# Designing an antibody Fv against ribosomal protein uS15

The target, small ribosomal subunit protein uS15 from the Terrabacteria group: MSDNRLHEKDTGSPEVQIAIFSERINHLTDHLKLHAHDHNSRRGLLQLVGKRRRLLNYLQRKDVERYRAVIAKLGLRR

The starting heavy and light chains: VH: QVQLQESGGGLVNLGGSMTLSCVASGFILFLYTMSWVRQTPEKTLELVAAIDLPDGIQYYPDTLKGRVTISRDNAKKTLYLQMSSLNFEDTALYYCARGESKIDAMVYWGQGTTVTVSS VL: DIELTQSPPSLPVSLGDQVSISCRSSQSLLDSKGNNLLHWYLQKPGQSPKLVIYKASNRFSGVPDRFSGSGSGTDFTLKISRVAAEDLGLYFCSQTLYDIPTFGSGTKLEIK

Structure prediction before any mutation:
């Protein structure tokens, strides 16, 4: 979170939003492993995965080095 | 109960293709890293393919890339392995396995399905 | 590629013996969080592999306390303090540090 603030606004940067989505995705994944019947959380998980993918695609088109850095930092690999 | 059941093995011709299936029960398939691991007649274990949660990012060893595809059908709770250009070194017992993120290892394994490549 | 070298390849024993199995990695298996991503499996005859030890030293649920794992970085050991009949079979070490897991060549634990 805070280490993404060097030269950009926190709430606006793709890197910050991708990190927020990744934390939420991890939380919902762990939740659904225990609560498989929670269809609202399942829908929410799939929506977050789609949003993160679109931001990653945007970042990749705009600046491939920033994209690679975010992939490496968050452990998203490839 | 977590259960994994492989199928689709058998005798296949050199240069041919195969599709293996793994039916999963007791869990939501796309929430876990799923893998195909094979055991050669010499008892060596090697990863064939893996598919990550829930993004579906696929991993293949360099030696198999281009002729192996892992996929899943979450509605049917089934993991698939497609292989083409089969050669004799593909003769093996093929396992489906589920990863456990807190352990960082494959914890649940099926019983395996045998593929034998013959000329 | 991370190579795992197991020794010995075969280990004849009597029931009640204390035994050790070695696994050496071509590179360090420490991750950024300080975990050693080296695991031990037992494959009993006619069965699929079963996890015994994960992250070098943690016994998996249901594994008897006669099993212990140790080591760090590149050198790892599985120890069985009193071998029981149900412990016989083929032991593998495995690493999951990067995208493609690899396995050791195996150690067969069998009766003399």
């Amino acid at each position: 979170m805070s280490d993404n603030r060097l030269h950009e606004k926190d709430t606006g940067s793709p890197e910050v939003q991708i990190a927020i989505f990744s934390e939420r995705i991890n939380h919902l994944t762990d939740h659904l492993k225990l609560h498989a019947h929670d269809h609202n959380s399942r829908r929410g998980l799939l929506q977050l995965v789609g949003k993160r993918r679109r931001l990653l695609n945007y970042l990749q088109r705009k600046d491939v080095e920033r994209y690679r850095a975010v992939i490496a930092k968050l452990g998203l690999r490839r | 109960q977590v259960q994994l059941q492989e199928s689709g093995g058998g005798l296949v011709n050199l240069g041919g293709s195969m599709t293996l299936s793994c039916v999963a029960s007791g869990f939501i398939l796309f929430l876990y890293t799923m893998s195909w691991v094979r055991q050669t007649p010499e008892k060596t274990l090697e990863l064939v393919a893996a598919i990550d949660l829930p993004d579906g990012i696929q991993y293949y060893p360099d030696t198999l890339k281009g002729r192996v595809t892992i996929s899943r059908d979450n509605a049917k709770k089934t993991l698939y392995l497609q292989m083409s250009s089969l050669n004799f070194e593909d003769t093996a017992l093929y396992y489906c396995a589920r990863g456990e993120s807190k352990i960082d290892a494959m914890v649940y394994w099926g019983q395996g399905t045998t593929v034998t490549v013959s000329s | 590629d991370i190579e795992l070298t197991q020794s010995p390849p075969s280990l004849p024993v009597s029931l009640g013996d204390q035994v050790s199995i070695s696994c050496r990695s071509s590179q360090s298996l420490l991750d950024s969080k300080g975990n050693n991503l080296l695991h031990w499996y037992l494959q009993k005859p006619g069965q699929s592999p079963k996890l015994v030890i994960y992250k070098a030293s943690n016994r998996f649920s249901g594994v008897p306390d006669r099993f212990s794992g140790s080591g760090s970085g590149t050198d790892f050991t599985l120890k069985i303090s009193r071998v029981a009949a149900e412990d016989l079979g083929l032991y593998f070490c495995s690493q999951t540090l990067y995208d493609i897991p690899t396995f050791g060549s195996g150690t067969k634990l069998e009766i003399k």

The site spans target helix residues between Asn26 and Arg53, plus loop residues Ala36, Gly75, Arg77 and Arg78. Numbering runs sequentially along each chain. All structures and outcomes here are computed, not measured. Each design alters the working design, the best so far, which at the outset has no reliable pose on the target.

## Heavy-chain leucine 31 to glycine and tyrosine 32 to glutamine

Q: Is this variant expected to keep, gain or lose binding?

A: Likely to lose binding. Both mutations remove bulk from CDR-H1, but neither version docks reliably, so contacts cannot explain the loss. Both are dropped.

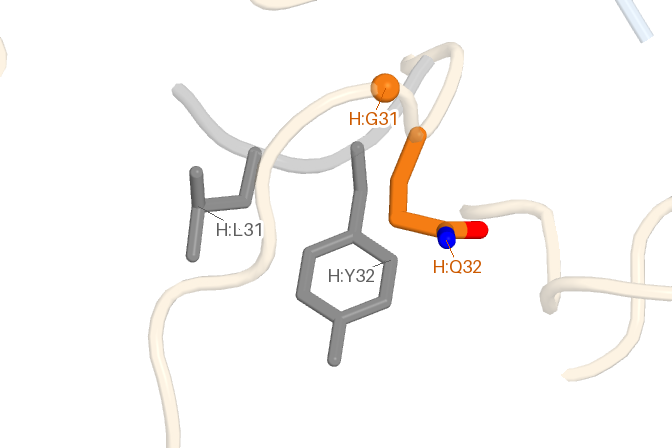
Heavy-chain Gly31 and Gln32 (orange) with the old side chains (gray) overlaid; target residues, blue elsewhere, are too distant to draw. Here and below, any dashes link polar atoms that lie close in one sampled model; some don't hold up in repeat predictions, and the text doesn't count them.

## Heavy-chain serine 101 to glycine

Q: How would you characterise the impact on the bound state?

A: It is predicted to be about unaltered. Trimming this CDR-H3 side chain leaves the pose unsettled, and serine stays.

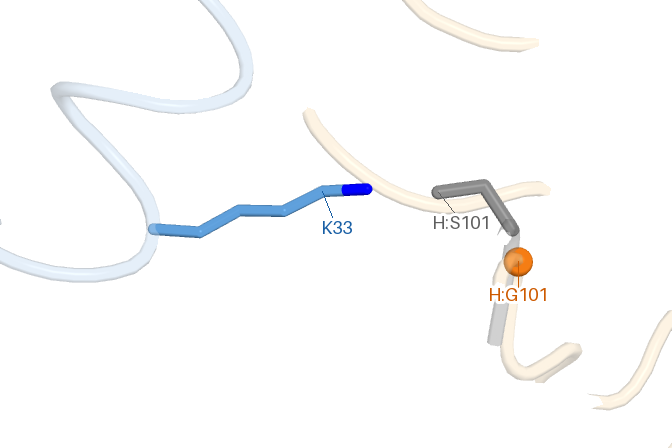
Heavy-chain serine 101 to glycine, with target Lys33.

## Heavy-chain proline 54 to valine

Q: Does this mutation help, hurt or do neither?

A: It is predicted to help. A definite pose emerges, with this CDR-H2 valine against target Leu45 and Val49. Its branched, nonpolar side chain plausibly suits that greasy helix surface, though removing proline may also free the loop. This becomes the working design.

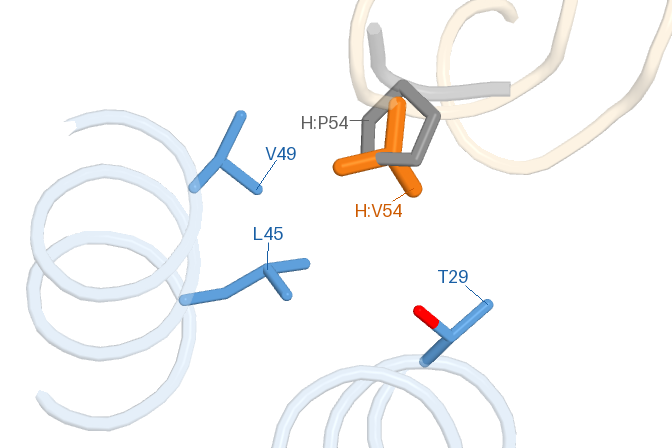
Heavy-chain proline 54 to valine, with target Thr29, Leu45 and Val49.

## Heavy-chain tyrosine 32 to phenylalanine

Q: Should we expect binding to hold, rise or fall?

A: Likely to hold. Either ring rests against target Lys33, suggesting that the hydroxyl contributes little. Tyrosine stays.

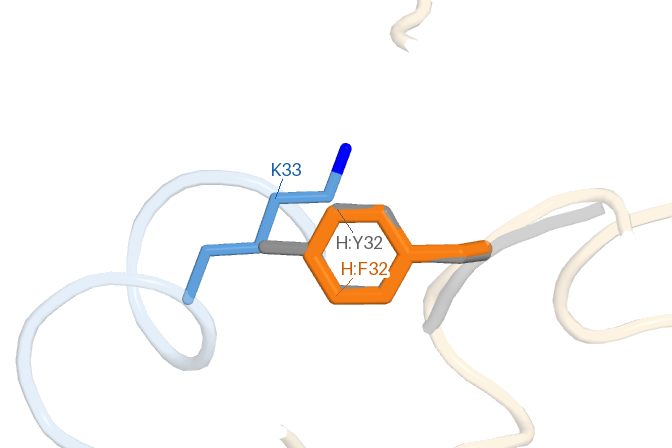
Heavy-chain tyrosine 32 to phenylalanine, with target Lys33.

## Heavy-chain leucine 31 to glycine and tyrosine 59 to leucine

Q: What happens to the bound state?

A: It is predicted to be destabilised. In the working design, heavy-chain Leu31 nestles against target Thr29, Leu32 and Lys33, while heavy-chain Tyr59 grazes target Arg77 and Arg78. The variant has no dependable pose. Losing the leucine's packing is a plausible cause, but neither mutation is isolated, and both are dropped.

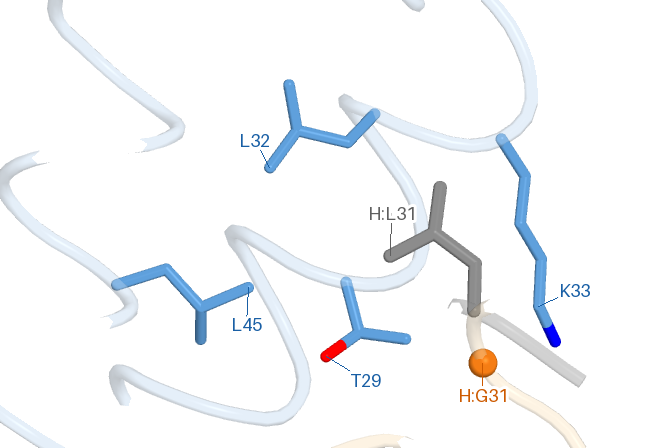
Heavy-chain leucine 31 to glycine, with target Thr29, Leu32, Lys33 and Leu45.

## Heavy-chain phenylalanine 30 to isoleucine

Q: Rate this mutation: helpful, harmful or neutral?

A: Harmful, by prediction. The CDR-H1 ring lies against target Arg42, Leu45 and Leu46, and with isoleucine the pose becomes uncertain. A broad, flat side chain seems to matter beyond hydrophobicity alone. Phenylalanine stays.

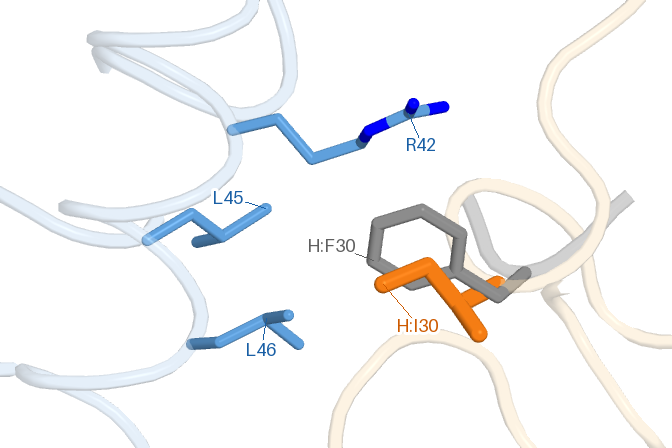
Heavy-chain phenylalanine 30 to isoleucine, with target Arg42, Leu45 and Leu46.

## Heavy-chain aspartate 55 to glutamate

Q: Is binding expected to be kept, gained or lost?

A: Likely gained. Aspartate forms a salt bridge with target Arg52 and hydrogen-bonds to Arg53 through its own backbone. Glutamate bridges both arginines and touches target Val49, probably thanks to its extra methylene. Heavy-chain Phe30 loses target Leu46, but the mutation is carried forward.

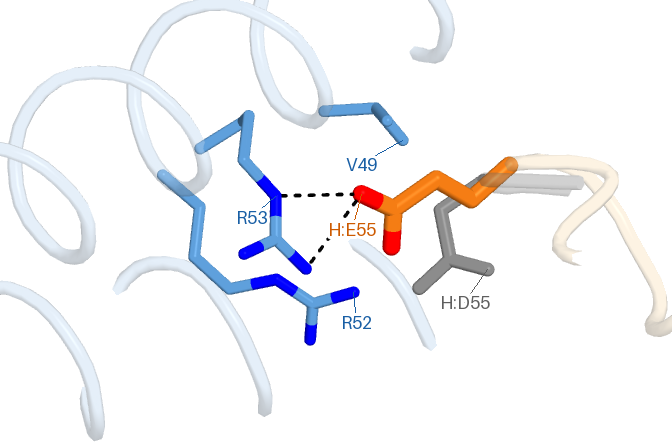
Heavy-chain aspartate 55 to glutamate, with target Val49, Arg52 and Arg53.

## Heavy-chain leucine 31 to arginine and aspartate 104 to glutamate

Q: How does the bound state respond?

A: It is predicted to be strongly destabilised, and no reliable pose remains. Arginine puts positive charge where leucine packed against target Leu32 and Lys33, a likely mismatch. Heavy-chain Asp104 only brushed target Arg78, though its replacement may share the blame. Neither is kept.

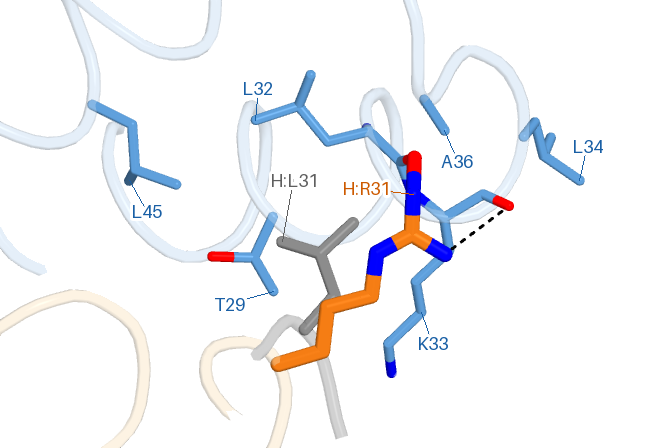
Heavy-chain leucine 31 to arginine, with target Thr29, Leu32, Lys33 and Leu45.

## Heavy-chain leucine 31 to proline and valine 54 to tyrosine

Q: Does this pair help, hurt or do neither?

A: It is predicted to hurt badly. Both original residues make nonpolar contacts with the target helices, and the variant no longer docks convincingly. Proline may distort CDR-H1, and tyrosine may crowd target Leu45 and Val49. Both are dropped.

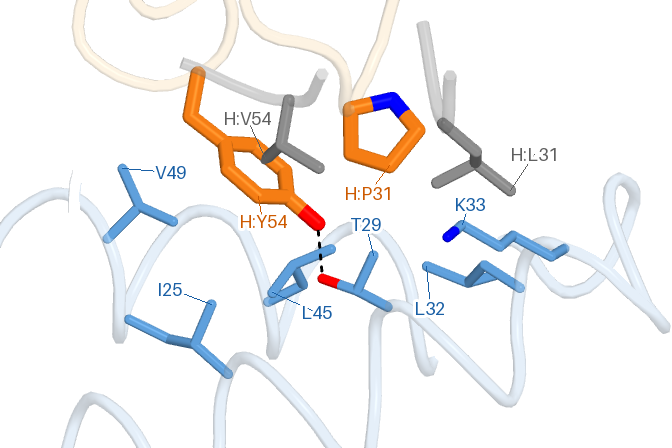
Heavy-chain leucine 31 to proline and valine 54 to tyrosine, with target Ile25, Thr29, Leu32, Lys33, Leu45 and Val49.

## Heavy-chain tyrosine 32 to glutamate

Q: Is this variant expected to keep, gain or lose binding?

A: Likely to lose a great deal. An acid might seem a natural partner for target Lys33, yet the pose becomes unreliable. The ring's packing against the lysine apparently matters more. Tyrosine stays.

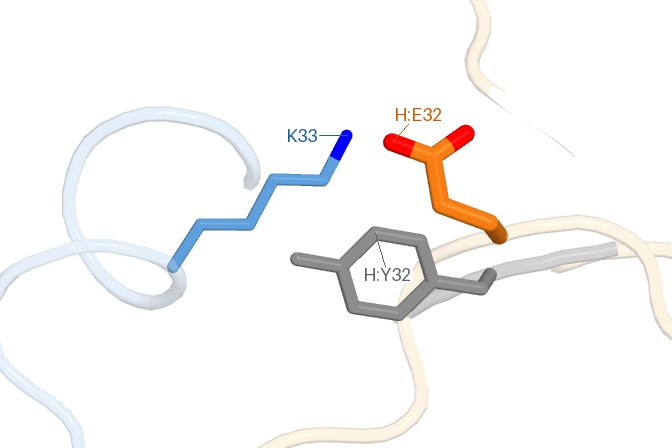
Heavy-chain tyrosine 32 to glutamate, laid onto the earlier pose with target Lys33.

## Heavy-chain tyrosine 32 to aspartate

Q: How would you characterise the effect on the bound state?

A: It is predicted to be severely destabilised. The shorter acid also yields no trustworthy pose and is dropped. Since phenylalanine is tolerated, this position appears to favor an aromatic ring.

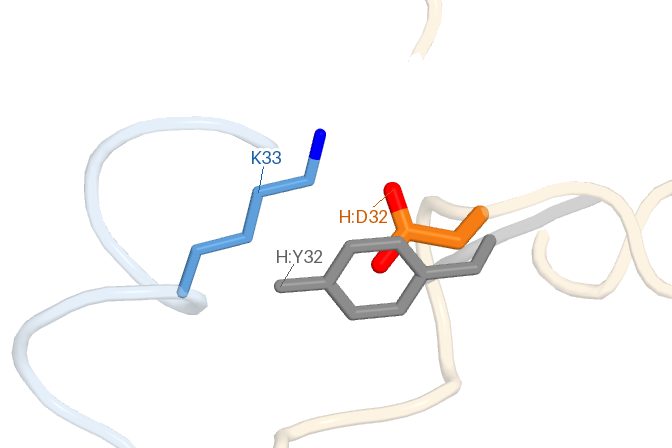
Heavy-chain tyrosine 32 to aspartate, laid onto the earlier pose with target Lys33.

## Heavy-chain aspartate 52 to glutamate and light-chain aspartate 31 to lysine

Q: Rate this pair: helpful, harmful or neutral?

A: Helpful, by prediction. Neither aspartate holds a steady target contact. The longer glutamate just reaches target Arg77, while the CDR-L1 lysine makes no lasting contact. Heavy-chain Glu55 gains a salt bridge to target Arg78, and heavy-chain Val54 loses target Val49. The benefit may be indirect, and both mutations are carried forward.

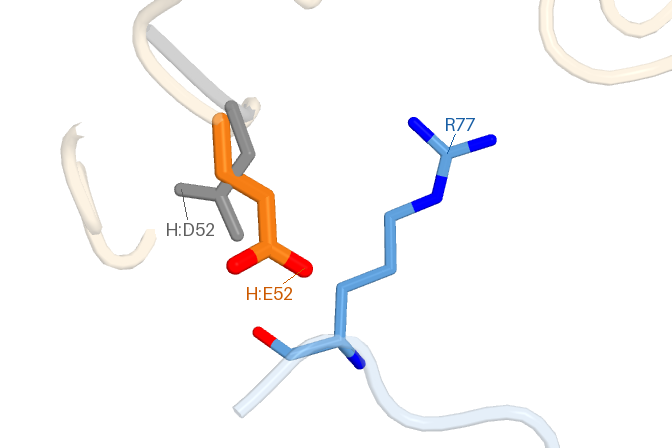
Heavy-chain aspartate 52 to glutamate, with target Arg77.

## Heavy-chain tyrosine 59 to phenylalanine and serine 101 to arginine, light-chain aspartate 99 to asparagine

Q: Should we expect binding to hold, rise or fall?

A: Likely to rise. Heavy-chain Phe59 gives up tyrosine's hydrogen bond to the target Arg77 backbone but lies against both Arg77 and Arg78. Where serine skimmed target Lys33, heavy-chain Arg101 packs against target Asn26 and pairs with the oppositely charged Asp30. In CDR-L3, aspartate only grazed target Arg77; asparagine hydrogen-bonds to it through its own backbone, and also to the Arg78 backbone. All three join the working design, their shares unresolved.

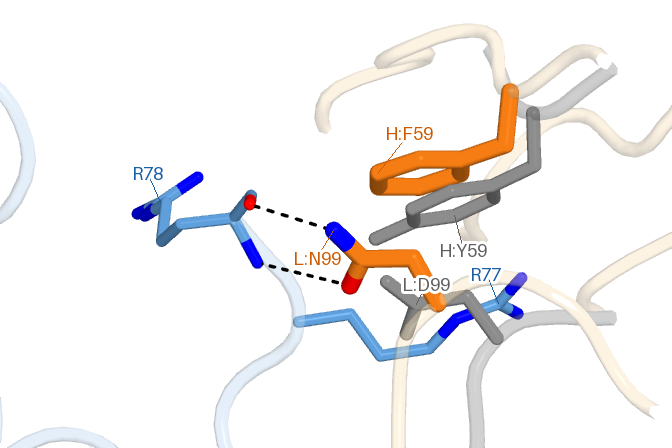
Heavy-chain tyrosine 59 to phenylalanine and light-chain aspartate 99 to asparagine, with target Arg77 and Arg78.

## Heavy-chain glutamate 52 to glutamine, isoleucine 57 to tyrosine and arginine 101 to threonine

Q: What happens to the bound state?

A: It is predicted to be destabilised. Glutamine forfeits the salt bridge that heavy-chain Glu52 now makes with target Arg77, and threonine forfeits the one with target Asp30. Tyrosine meets target Arg77, whereas isoleucine met Arg78. Heavy-chain Glu55 also loses its bridges to target Arg53 and Arg78. Weaker charge pairing probably explains the decline, and all three are dropped.

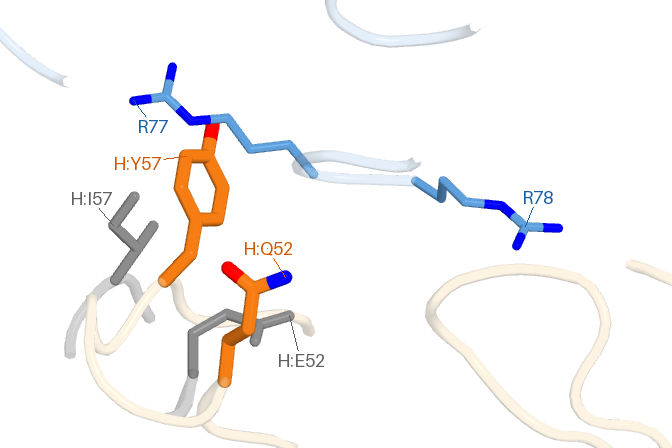
Heavy-chain isoleucine 57 to tyrosine and glutamate 52 to glutamine, with target Arg77 and Arg78.

## Heavy-chain leucine 53 to glutamine and light-chain tyrosine 98 to arginine

Q: Does this pair help, hurt or do neither?

A: It is predicted to help. Leucine lightly touches target Thr29, and glutamine also skims Asn26, perhaps suiting these polar neighbours. Light-chain Arg98 gives up tyrosine's faint contact with target Arg77, while heavy-chain Val54 gains target Thr29. These small shifts do not clearly explain the gain. Both mutations are carried forward.

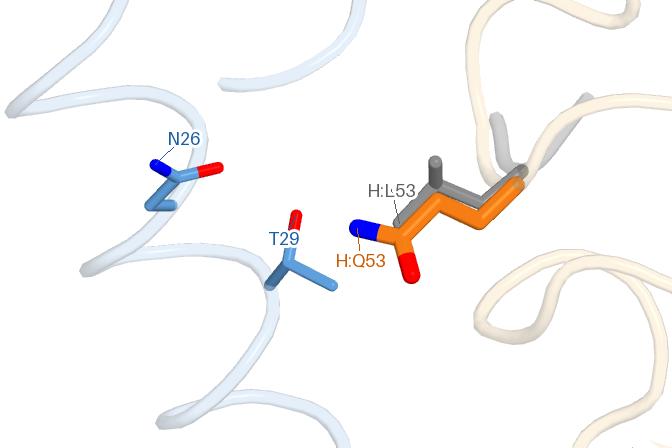
Heavy-chain leucine 53 to glutamine, with target Asn26 and Thr29.

## Heavy-chain valine 54 to tyrosine and phenylalanine 59 to tyrosine

Q: Is binding expected to be kept, gained or lost?

A: Likely lost, by a wide margin. Heavy-chain Tyr54 hydrogen-bonds to target Thr29 and spreads across Ile25, Leu45 and Val49. Heavy-chain Tyr59 hydrogen-bonds to target Arg78 but leaves Arg77. Meanwhile, heavy-chain Leu31 loses target Leu32 and Lys33, and heavy-chain Glu55 loses target Arg52. The bulkier residue at 54 may displace its neighbours, though it is never tested alone. Both are dropped.

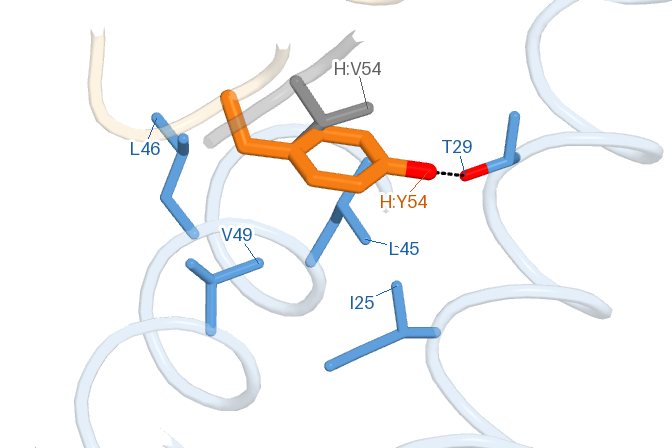
Heavy-chain valine 54 to tyrosine, with target Ile25, Thr29, Leu45, Leu46 and Val49.

## The final design

The best design overall is the one that introduces heavy-chain Gln53 and light-chain Arg98. It is predicted to bind far better than the start, with a confidently modelled interface.

Its sequence: VH: QVQLQESGGGLVNLGGSMTLSCVASGFILFLYTMSWVRQTPEKTLELVAAIEQVEGIQFYPDTLKGRVTISRDNAKKTLYLQMSSLNFEDTALYYCARGERKIDAMVYWGQGTTVTVSS VL: DIELTQSPPSLPVSLGDQVSISCRSSQSLLKSKGNNLLHWYLQKPGQSPKLVIYKASNRFSGVPDRFSGSGSGTDFTLKISRVAAEDLGLYFCSQTLRNIPTFGSGTKLEIK

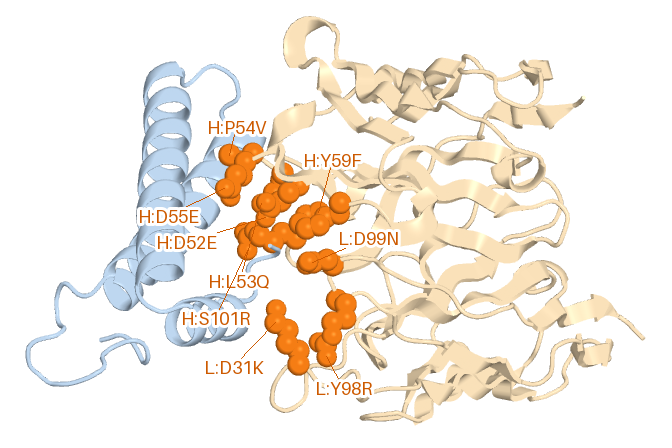
The final complex, with the target pale blue, the binder pale orange and the mutated side chains as orange spheres.

## What this target wants

The predictions favor nonpolar packing on the target helices. On the heavy chain, that means Phe30 against target Arg42, Leu31 against target Thr29, Leu32 and Lys33, an aromatic residue at 32 against target Lys33, and a compact Val54 against target Thr29 and Leu45.

Around this patch, they favor complementary charges with enough reach: heavy-chain Glu55 for target Arg52, Arg53 and Arg78, and heavy-chain Arg101 and Lys102 for target Asp30. The target's terminal arginines are met by packing from heavy-chain Ile57 and Phe59 and a hydrogen bond from light-chain Asn99.

They disfavor isoleucine at heavy-chain 30 and acids at 32. On the evidence of combined mutations only, they also argue against replacing heavy-chain Leu31, putting tyrosine at 54, or neutralising Glu52 and Arg101.